The target was an NADP-dependent oxidoreductase domain-containing protein from the grass family (Poaceae), possibly a single domain of it. Its site was a largely hydrophobic surface of β-strands bordered by loops and helices.

Target sequence: MELRTLGGTGLRVSPVGFGASPLGNVFGDVPRDVARATVRRALDLGINFFDTSPYYGGTVSESVLGDCLRFAGVPRDSFVVATKCGRYKEGFDFSAARVTRSIDESLARLGLDYVDILHCHDIEFTNLDQIVNETIPALQKIKESGKARFIGITGLPLSIFTYVLDRVPPGSVDLVLSYCHYGINDTALVDLLPYLKSKGVGVISASPLAMGLLTDNGPPEWHPAPEELKDRGRSL

Starting design, a 76-residue minibinder: HYRVQLMVWFDDARGVLSSLPAFFNVGQLADVLEIVREYDRDLRRARRRDPDIDDDEFDRLLERLMRKLLRVLRRS

Co-folded model of the target and the binder:
């Protein structure tokens, strides 16, 4: 399977990545042997990118994914794991102390010594000055420790990225994960690319498949900006 | 039936890696991968004809990828 380079990180990823949020919902409904078979099937088909978060299933997604990857018995350097911090079942907490504890907890649940990517999850839901002055410095220490190879920030409004990146030294953030707005945001993200490049930031764009076709007479349930579609898009 | 969230990566014309996340049944993994391989073949074929593929032809190829993925999703 032909691999893709993920942003500016140099990470080589399969053309299809695996989102582990359903493993957190399936844990109570589907036996563990089915979850293990599903991850094994993905690996056998050549999928090497796995995305999770402590938010997904209230930490269950990370624990189940970790079990499934261990059960598959593949070399650690044969797959790429992304997880997140700052958003939890009990609410948001982007403090340095919490995100520093968060990665240790995630590594324990996953059964890994490091993750390839650690994202600060949905930063629009806090004071962005905390992200700038407290959270990003803590993420840099996590990166320097080797617990995460690359760090990123995620969110839906493009302005949260410019606010943060204007206020931190270049190189403080490796990646942006941008959620598209109902299929019309591709142009806005494209206009932002020279700016992001000037800050040394790699770009991942995520546009939920149904939202990406909203302008092409999508399915009958298609609507401008329903909250359910926004929430499903953010589960990345 | 167990669902998976798939992120289908594709090259855009500007060197950004973009994704189309959606929820599929696990039995659809091979179908999704074949659709992506077909897109890759079509894109390579188009670039052999014209190495400077214009935005309109790229958009048509991307729309075809998205519609095929949506058809698989709607069957789930």
């Amino acid at each position: 399977m032909e691999l893709r380079t993920l942003g500016g990180t140099g990470l080589r990823v399969s053309p299809v990545g695996f989102g582990a949020s359903p493993l957190g919902n399936v844990f109570g409904d589907v036996p563990r042997d089915v979850a293990r078979a599903t991850v094994r099937r993905a690996l056998d088909l050549g999928i090497n990118f796995f995305d999770t978060s402590p938010y997904y299933g209230g930490t269950v997604s990370e624990s189940v994914l970790g079990d499934c990857l261990r059960f598959a018995g593949v070399p650690r350097d044969s797959f790429v794991v992304a997880t997140k911090c700052g958003r939890y079942k009990e609410g948001f907490d982007f403090s340095a102390a919490r995100v520093t504890r968060s990665i240790d907890e995630s590594l324990a649940r996953l059964g890994l010594d490091y993750v390839d990517i650690l994202h600060c999850h949905d930063i629009e839901f806090t004071n962005l000055d905390q992200i700038v002055n407290e959270t990003i410095p803590a993420l840099q220490k996590i990166k320097e420790s080797g617990k995460a190879r690359f760090i990123g920030i995620t969110g839906l409004p493009l302005s949260i990225f410019t606010y943060v990146l204007d206020r931190v030294p270049p190189g403080s953030v490796d990646l942006v994960l941008s959620y598209c707005h109902y299929g019309i945001n591709d142009t806005a993200l494209v206009d932002l690319l020279p700016y992001l490049k000037s800050k040394g930031v790699g770009v991942i764009s995520a546009s939920p498949l149904a939202m990406g076709l909203l302008t092409d007479n999508g399915p009958p349930e298609w609507h401008p900006a329903p909250e359910e579609l926004k929430d499903r898009g953010r589960s990345l | 039936h167990y669902r998976v969230q798939l992120m289908v990566w594709f090259d855009d014309a500007r060197g950004v890696l973009s994704s189309l996340p959606a929820f599929f049944n696990v039995g659809q993994l091979a179908d999704v991968l074949e659709i992506v391989r077909e897109y890759d073949r079509d894109l390579r074929r188009a670039r052999r004809r014209d190495p400077d593929i214009d935005d309109d032809e790229f958009d048509r190829l991307l729309e075809r990828l998205m519609r095929k993925l949506l058809r698989v999703l709607r069957r789930s």

All structures and binding effects were computed, and none was measured by experiment. Each candidate was made from the best design so far, called the parent, and compared with it. Replacements always refer to the binder.

The first candidate combined p.Leu17Phe and p.Phe24Met in the binder's second strand. Leu17 lay against target Arg4 and Leu6 and made a backbone hydrogen bond with target Ser205, while Phe24 had no stable contact. Predicted affinity fell. Phe17 added contact with target Val13 and a backbone bond to Val203, but packing on target Phe18, Ser207 and Leu209 diminished. The larger ring may have shifted the strand, although neither replacement was tested alone.

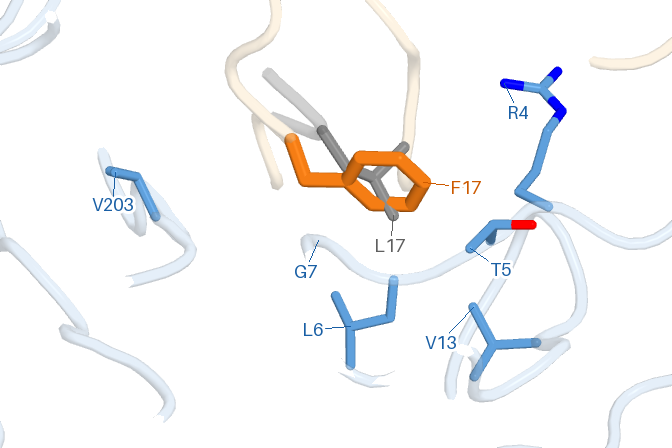
Position of p.Leu17Phe, with the old side chain gray, the new one orange and target residues, including Arg4, Leu6 and Val13, blue. In every panel, a dashed line is a polar contact in that particular model; a bond that most other predictions lack is treated as absent in the text.

In the binder's first helix, p.Leu29Ala shortened a side chain that rested on target Leu45. Predicted binding was reduced. Alanine hardly reached Leu45, suggesting that leucine's length was needed to cover this hydrophobic spot.

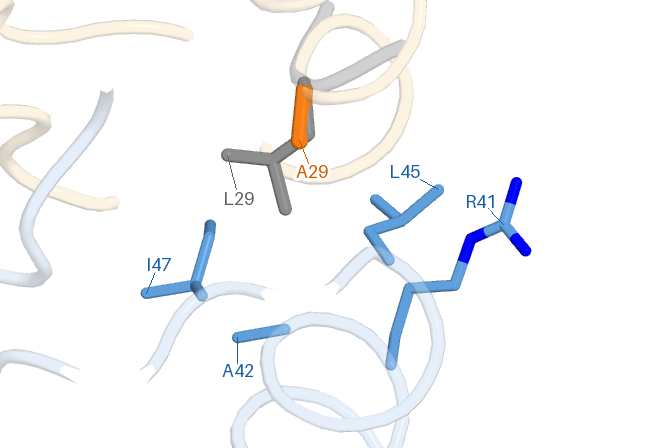
Replacement p.Leu29Ala beside target Arg41, Ala42 and Leu45.

Next, p.Phe23Met changed a second-strand residue touching target Pro22, and p.Arg44Lys a first-helix residue salt-bridged to target Glu2. Predicted binding was essentially unchanged, and the parent was kept. Met23 retained Pro22 and added target Trp222, while Lys44 preserved the salt bridge, so each apparently filled its predecessor's role.

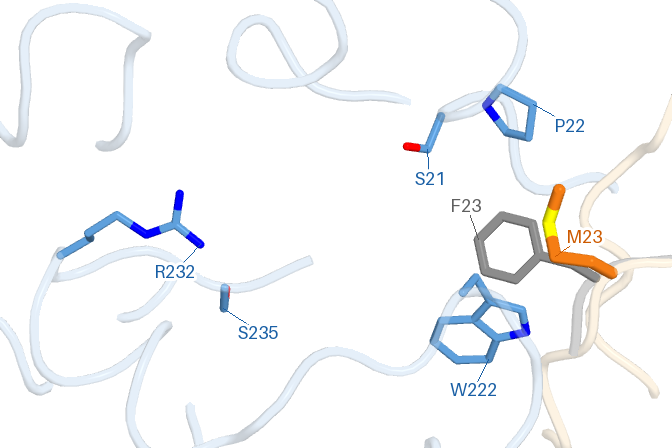
Replacement p.Phe23Met with target Pro22 and Trp222.

The pair p.Val8Ala and p.Met66Glu altered a first-strand valine that grazed target Pro15 and Val16 and a second-helix methionine that lay on target Leu209 and Leu213. It was computed to be unfavorable. The binder could not be placed reliably. A charge facing leucines was one plausible cause, and losing a strand-favoring valine another.

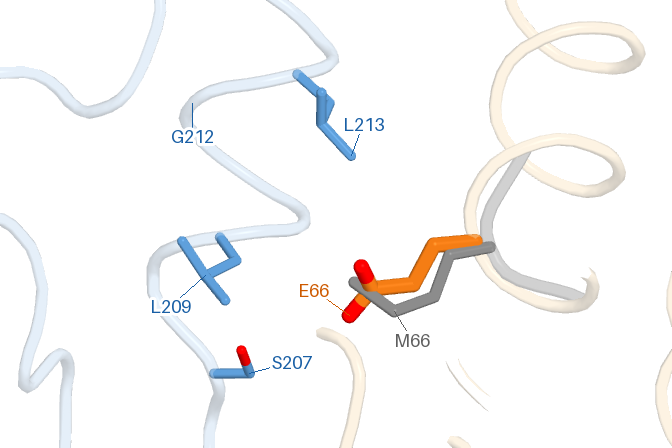
Replacement p.Met66Glu near target Leu209 and Leu213.

With p.Leu69Val, the change fell on a second-helix residue that only brushed target Leu209. Predicted affinity decreased sharply, and no dependable binding arrangement emerged. So light a contact hardly explained this; β-branched valine may have disturbed the helix or the binder's core.

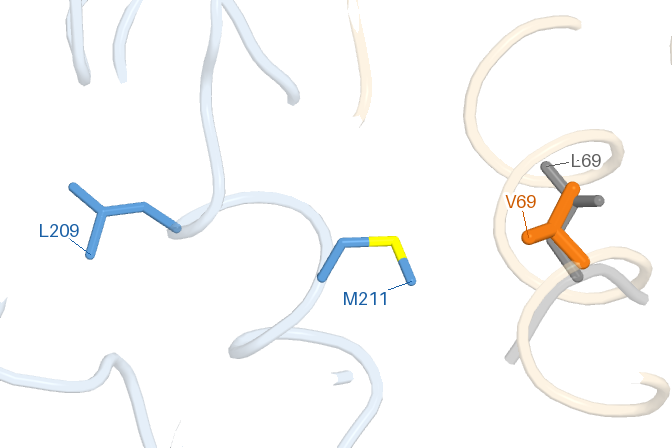
Replacement p.Leu69Val with target Leu209 and Met211.

In the first strand, p.Trp9Leu replaced a residue that touched target Val13, Pro15, Val16, Phe49 and Ile204 and hydrogen-bonded to the target backbone at Ser14 and Pro15. This candidate was less likely to bind, by the model. Its placement was uncertain, but leucine probably could not fill the space occupied by the broad indole ring.

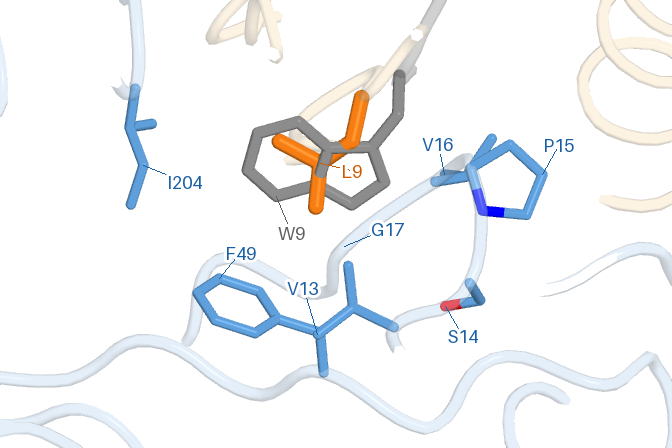
Replacement p.Trp9Leu among target Pro15, Phe49 and Ile204.

Another candidate joined p.Val32Trp, at a first-helix position just reaching target Val16, with p.Met66Asn, at the methionine on target Leu209 and Leu213. Predicted binding was greatly reduced, with no reliable model of the complex. Crowding by tryptophan, a polar amide in nonpolar surroundings, or both could have been responsible.

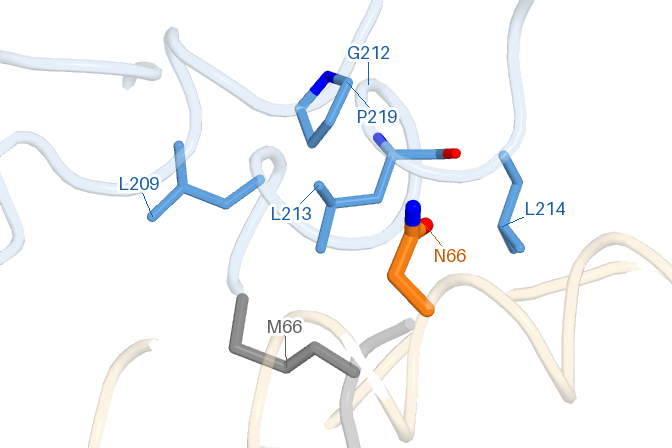
Replacement p.Met66Asn near target Leu209, Leu213 and Leu214.

The replacement p.Leu6His affected a first-strand leucine nestled against target Val16. Predicted affinity fell steeply. The binder's position became unclear, perhaps because a polar imidazole was costly to bury against this hydrophobic strand.

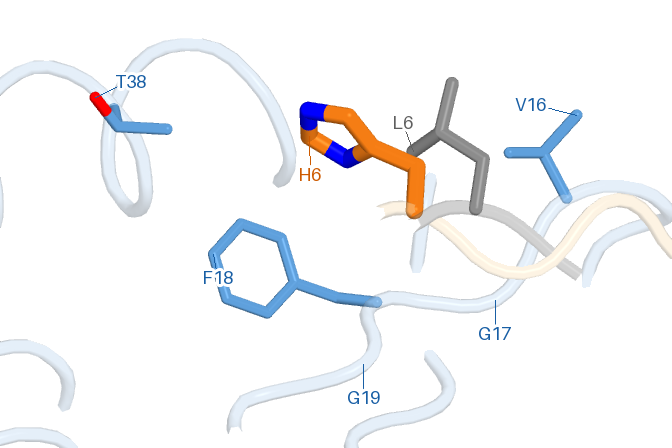
Replacement p.Leu6His beside target Val16 and Phe18.

Also in the first strand, p.Arg3Glu was paired with p.Gln5Gly. Arg3 skimmed target Pro22, while Gln5 lay against target Gly19 and Pro22 and shared a backbone bond with Gly19. Predicted affinity decreased. Glu3 still skimmed Pro22, and Gly5 kept the backbone bond but lost the packing. Glycine may have loosened the strand, though the charge reversal could also have contributed.

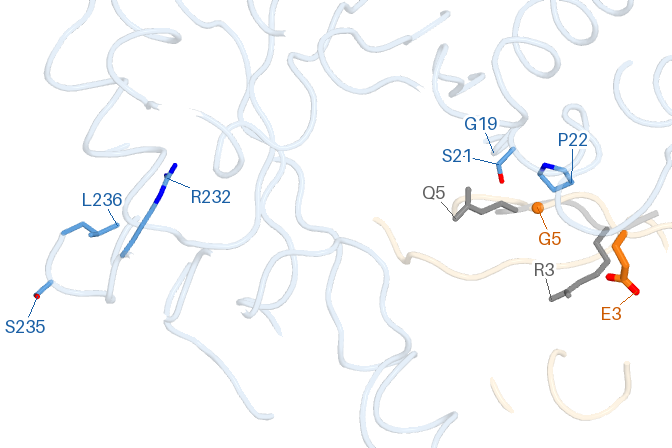
Replacements p.Gln5Gly and p.Arg3Glu with target Gly19, Pro22 and Arg232.

Both strands changed with p.Leu6Asp and p.Ser19Phe. The leucine contacted target Val16, and the serine hydrogen-bonded to the backbone of target Ser205 and Ser207. The combination was computed to be strongly unfavorable, and its contacts could not be assigned. Burying aspartate would fit the earlier histidine result, but the bulky phenylalanine might have added to the cost.

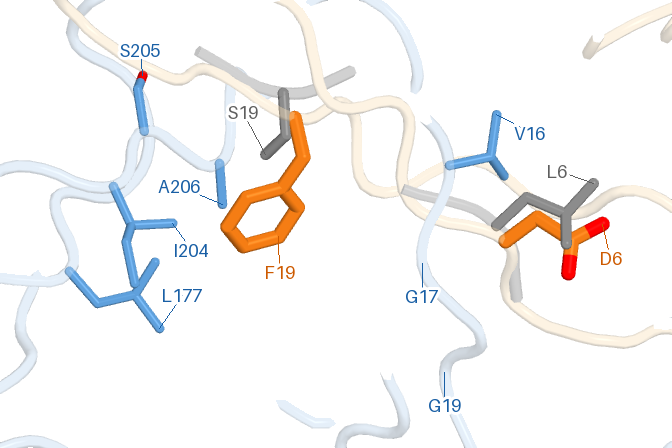
Replacements p.Ser19Phe and p.Leu6Asp with target Val16, Ile204 and Ser205.

The next candidate carried p.Arg3Lys and p.Ser18Asn, at strand positions in marginal contact with target Pro22 and Ser205, respectively. Predicted affinity rose substantially, and this became the parent. Lys3 settled against target Phe27, while Asn18 remained marginal. Elsewhere, binder Ser19, Phe23 and Ala30 gained contacts with target Ala206, Leu236 and Leu45, respectively, although Ser19 lost one hydrogen bond and binder Met66 left target Leu209. Lysine's aliphatic stem may have suited the aromatic ring, but the credit could not be divided between the replacements.

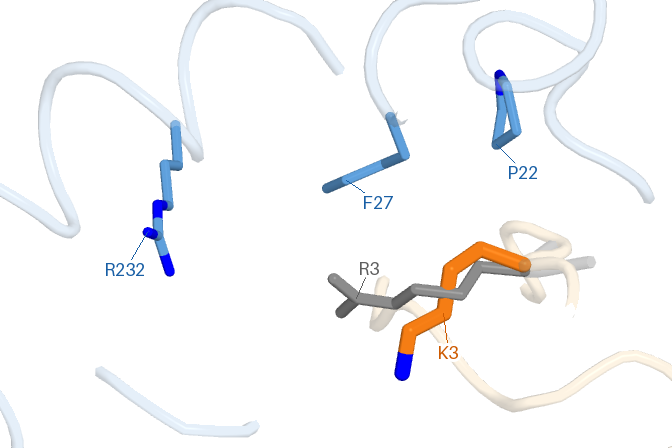
Replacement p.Arg3Lys with target Pro22 and Phe27.

In the first helix, p.Leu33Val trimmed a residue touching target Met1, Val16, Leu45 and Ile47. Predicted binding was improved, and the replacement was carried forward into a new parent. Val33 kept only Met1 and Leu45, while binder Lys3 gained target Pro22. The smaller side chain possibly let the binder sit more comfortably; its own contacts did not explain the gain.

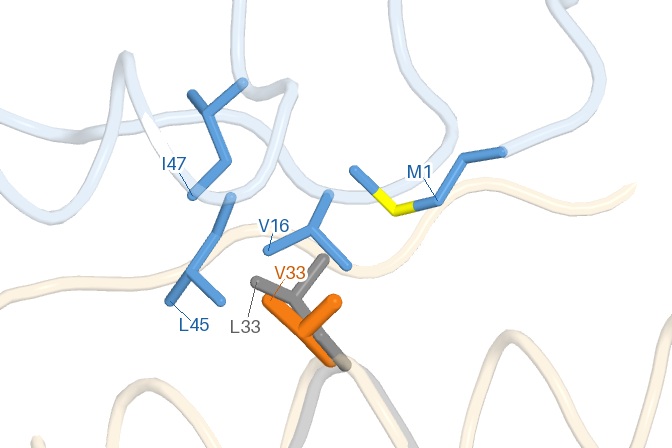
Replacement p.Leu33Val among target Met1, Val16, Leu45 and Ile47.

One turn along, p.Arg37Pro removed an arginine that lay on target Met1 and hydrogen-bonded to the backbone of target Leu45. By the model, this candidate was far less likely to bind. Proline kept the Met1 contact but lost the bond and, lacking an amide hydrogen, probably distorted the helix.

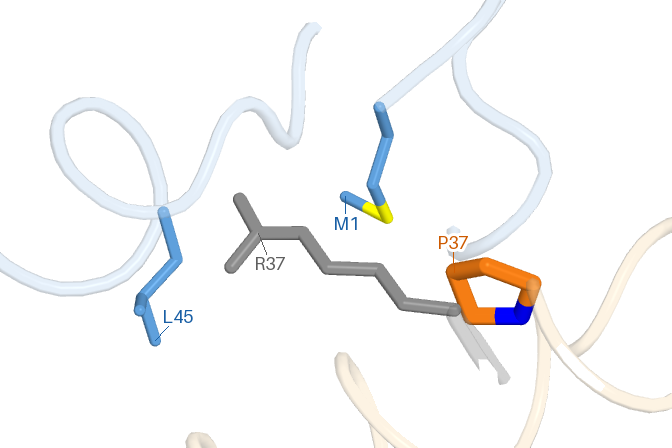
Replacement p.Arg37Pro beside target Met1 and Leu45.

The second-helix replacement p.Leu62Phe involved a residue with no persistent target contact. There was a large decrease in predicted affinity. Phenylalanine also made no lasting contact, while binder Trp9 lost a backbone bond to target Arg4 and binder Asp11 gained a salt bridge there. The effect was presumably indirect, through the binder's internal packing.

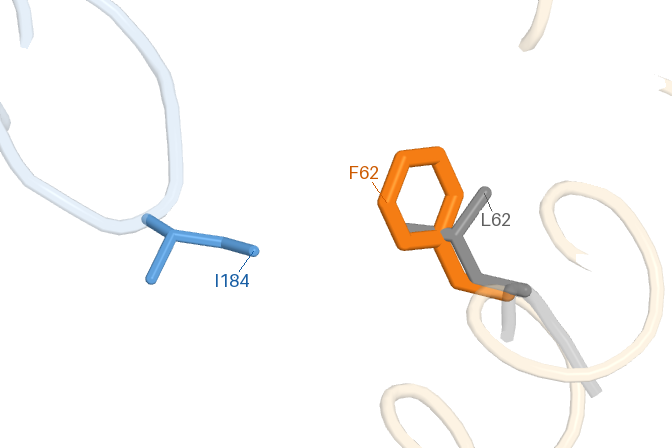
Replacement p.Leu62Phe with target Ile184.

In the second strand, p.Ser19Arg replaced a serine that touched target Ala206 and made backbone bonds with target Ser205 and Ser207. Predicted affinity fell. Arginine formed a salt bridge with target Asp51 and reached Ile204, but lost Ala206 and the Ser207 bond. The ion pair may not have repaid the cost of accommodating a long, charged side chain.

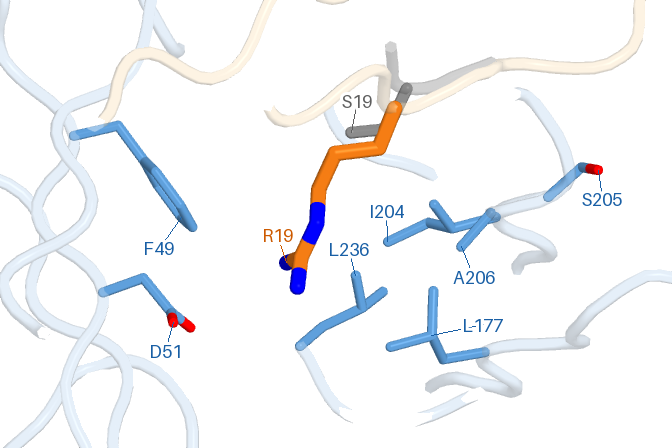
Replacement p.Ser19Arg with target Asp51, Ile204 and Ser205.

The same serine, bonded along target Ser205 and Ser207, was changed by p.Ser19Val. Predicted affinity stayed about level, and the parent was retained. Valine contacted target Ile204, Ala206 and Leu236. It too lost the Ser207 bond, so that loss alone seemed insufficient to explain the arginine result; compact hydrophobic packing may have compensated here.

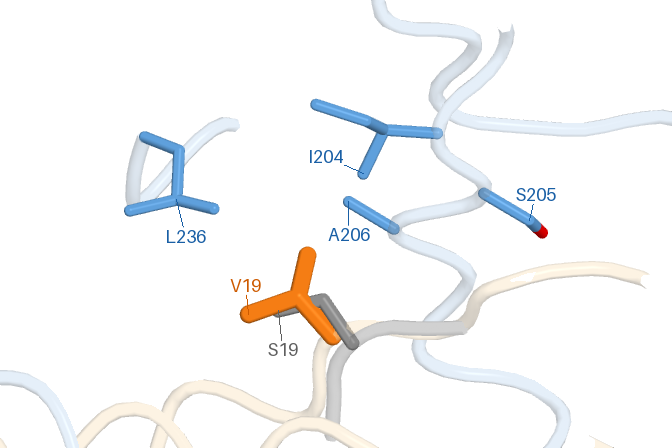
Replacement p.Ser19Val among target Ile204, Ala206 and Leu236.

The pair p.Val8Ala and p.Met66Glu recurred on the current parent, where Val8 grazed target Pro15 and Met66 no longer had a stable contact. Predicted binding was sharply reduced. Ala8 remained peripheral, Glu66 met target Leu209, and binder Lys3 lost target Pro22 and Phe27. A carboxylate against leucine or a weakened binder fold could have accounted for the pair's effect on both parents.

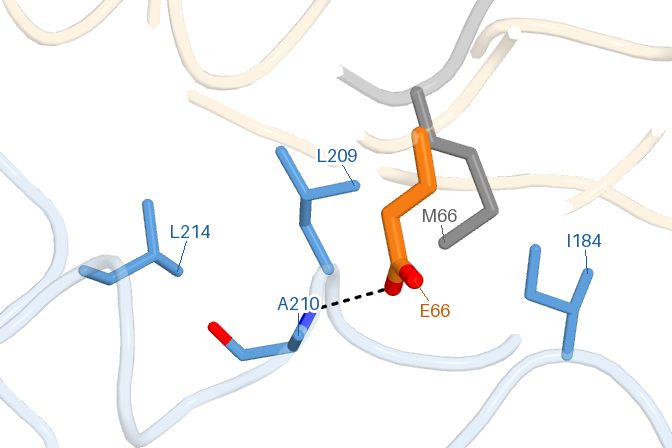
Replacement p.Met66Glu near target Leu209, Ala210 and Leu214.

The best design overall carried p.Arg3Lys, p.Ser18Asn and p.Leu33Val. Its predicted binding was greatly improved over the start, and its interface was modelled with confidence.

Final sequence: HYKVQLMVWFDDARGVLNSLPAFFNVGQLADVVEIVREYDRDLRRARRRDPDIDDDEFDRLLERLMRKLLRVLRRS

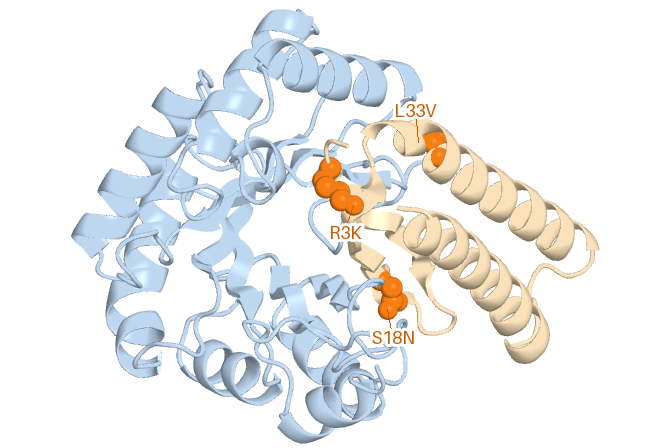
The final complex, with the target pale blue, the binder pale orange and side chains differing from the start as orange spheres.

Overall, the predictions favored a binder whose two strands paired with the target backbone, one along target Pro15 to Gly19 and the other along Ser205 to Leu209. On the binder's first strand, they favored a hydrophobic residue at position 6 and a large aromatic at 9. Lys3 against target Phe27 was favored together with binder Asn18, and position 19 accepted compact serine or valine. In the first helix, the patch around target Leu45 suited leucine at binder position 29 and the smaller valine at 33. Binder Arg37 bonded to the target backbone, and a positive residue at 44 paired with target Glu2. Second-helix leucines covered target Leu209.

The predictions argued against polar residues at binder position 6, shrinking positions 9, 29 or 69, arginine at 19, proline at 37 and phenylalanine at 62. Phenylalanine at 17, glycine at 5 and polar residues at 66 were also disfavored, but only in combinations. Extra contacts alone did not ensure higher predicted affinity, and residues that scarcely met the target could still matter greatly, probably by maintaining the binder's fold.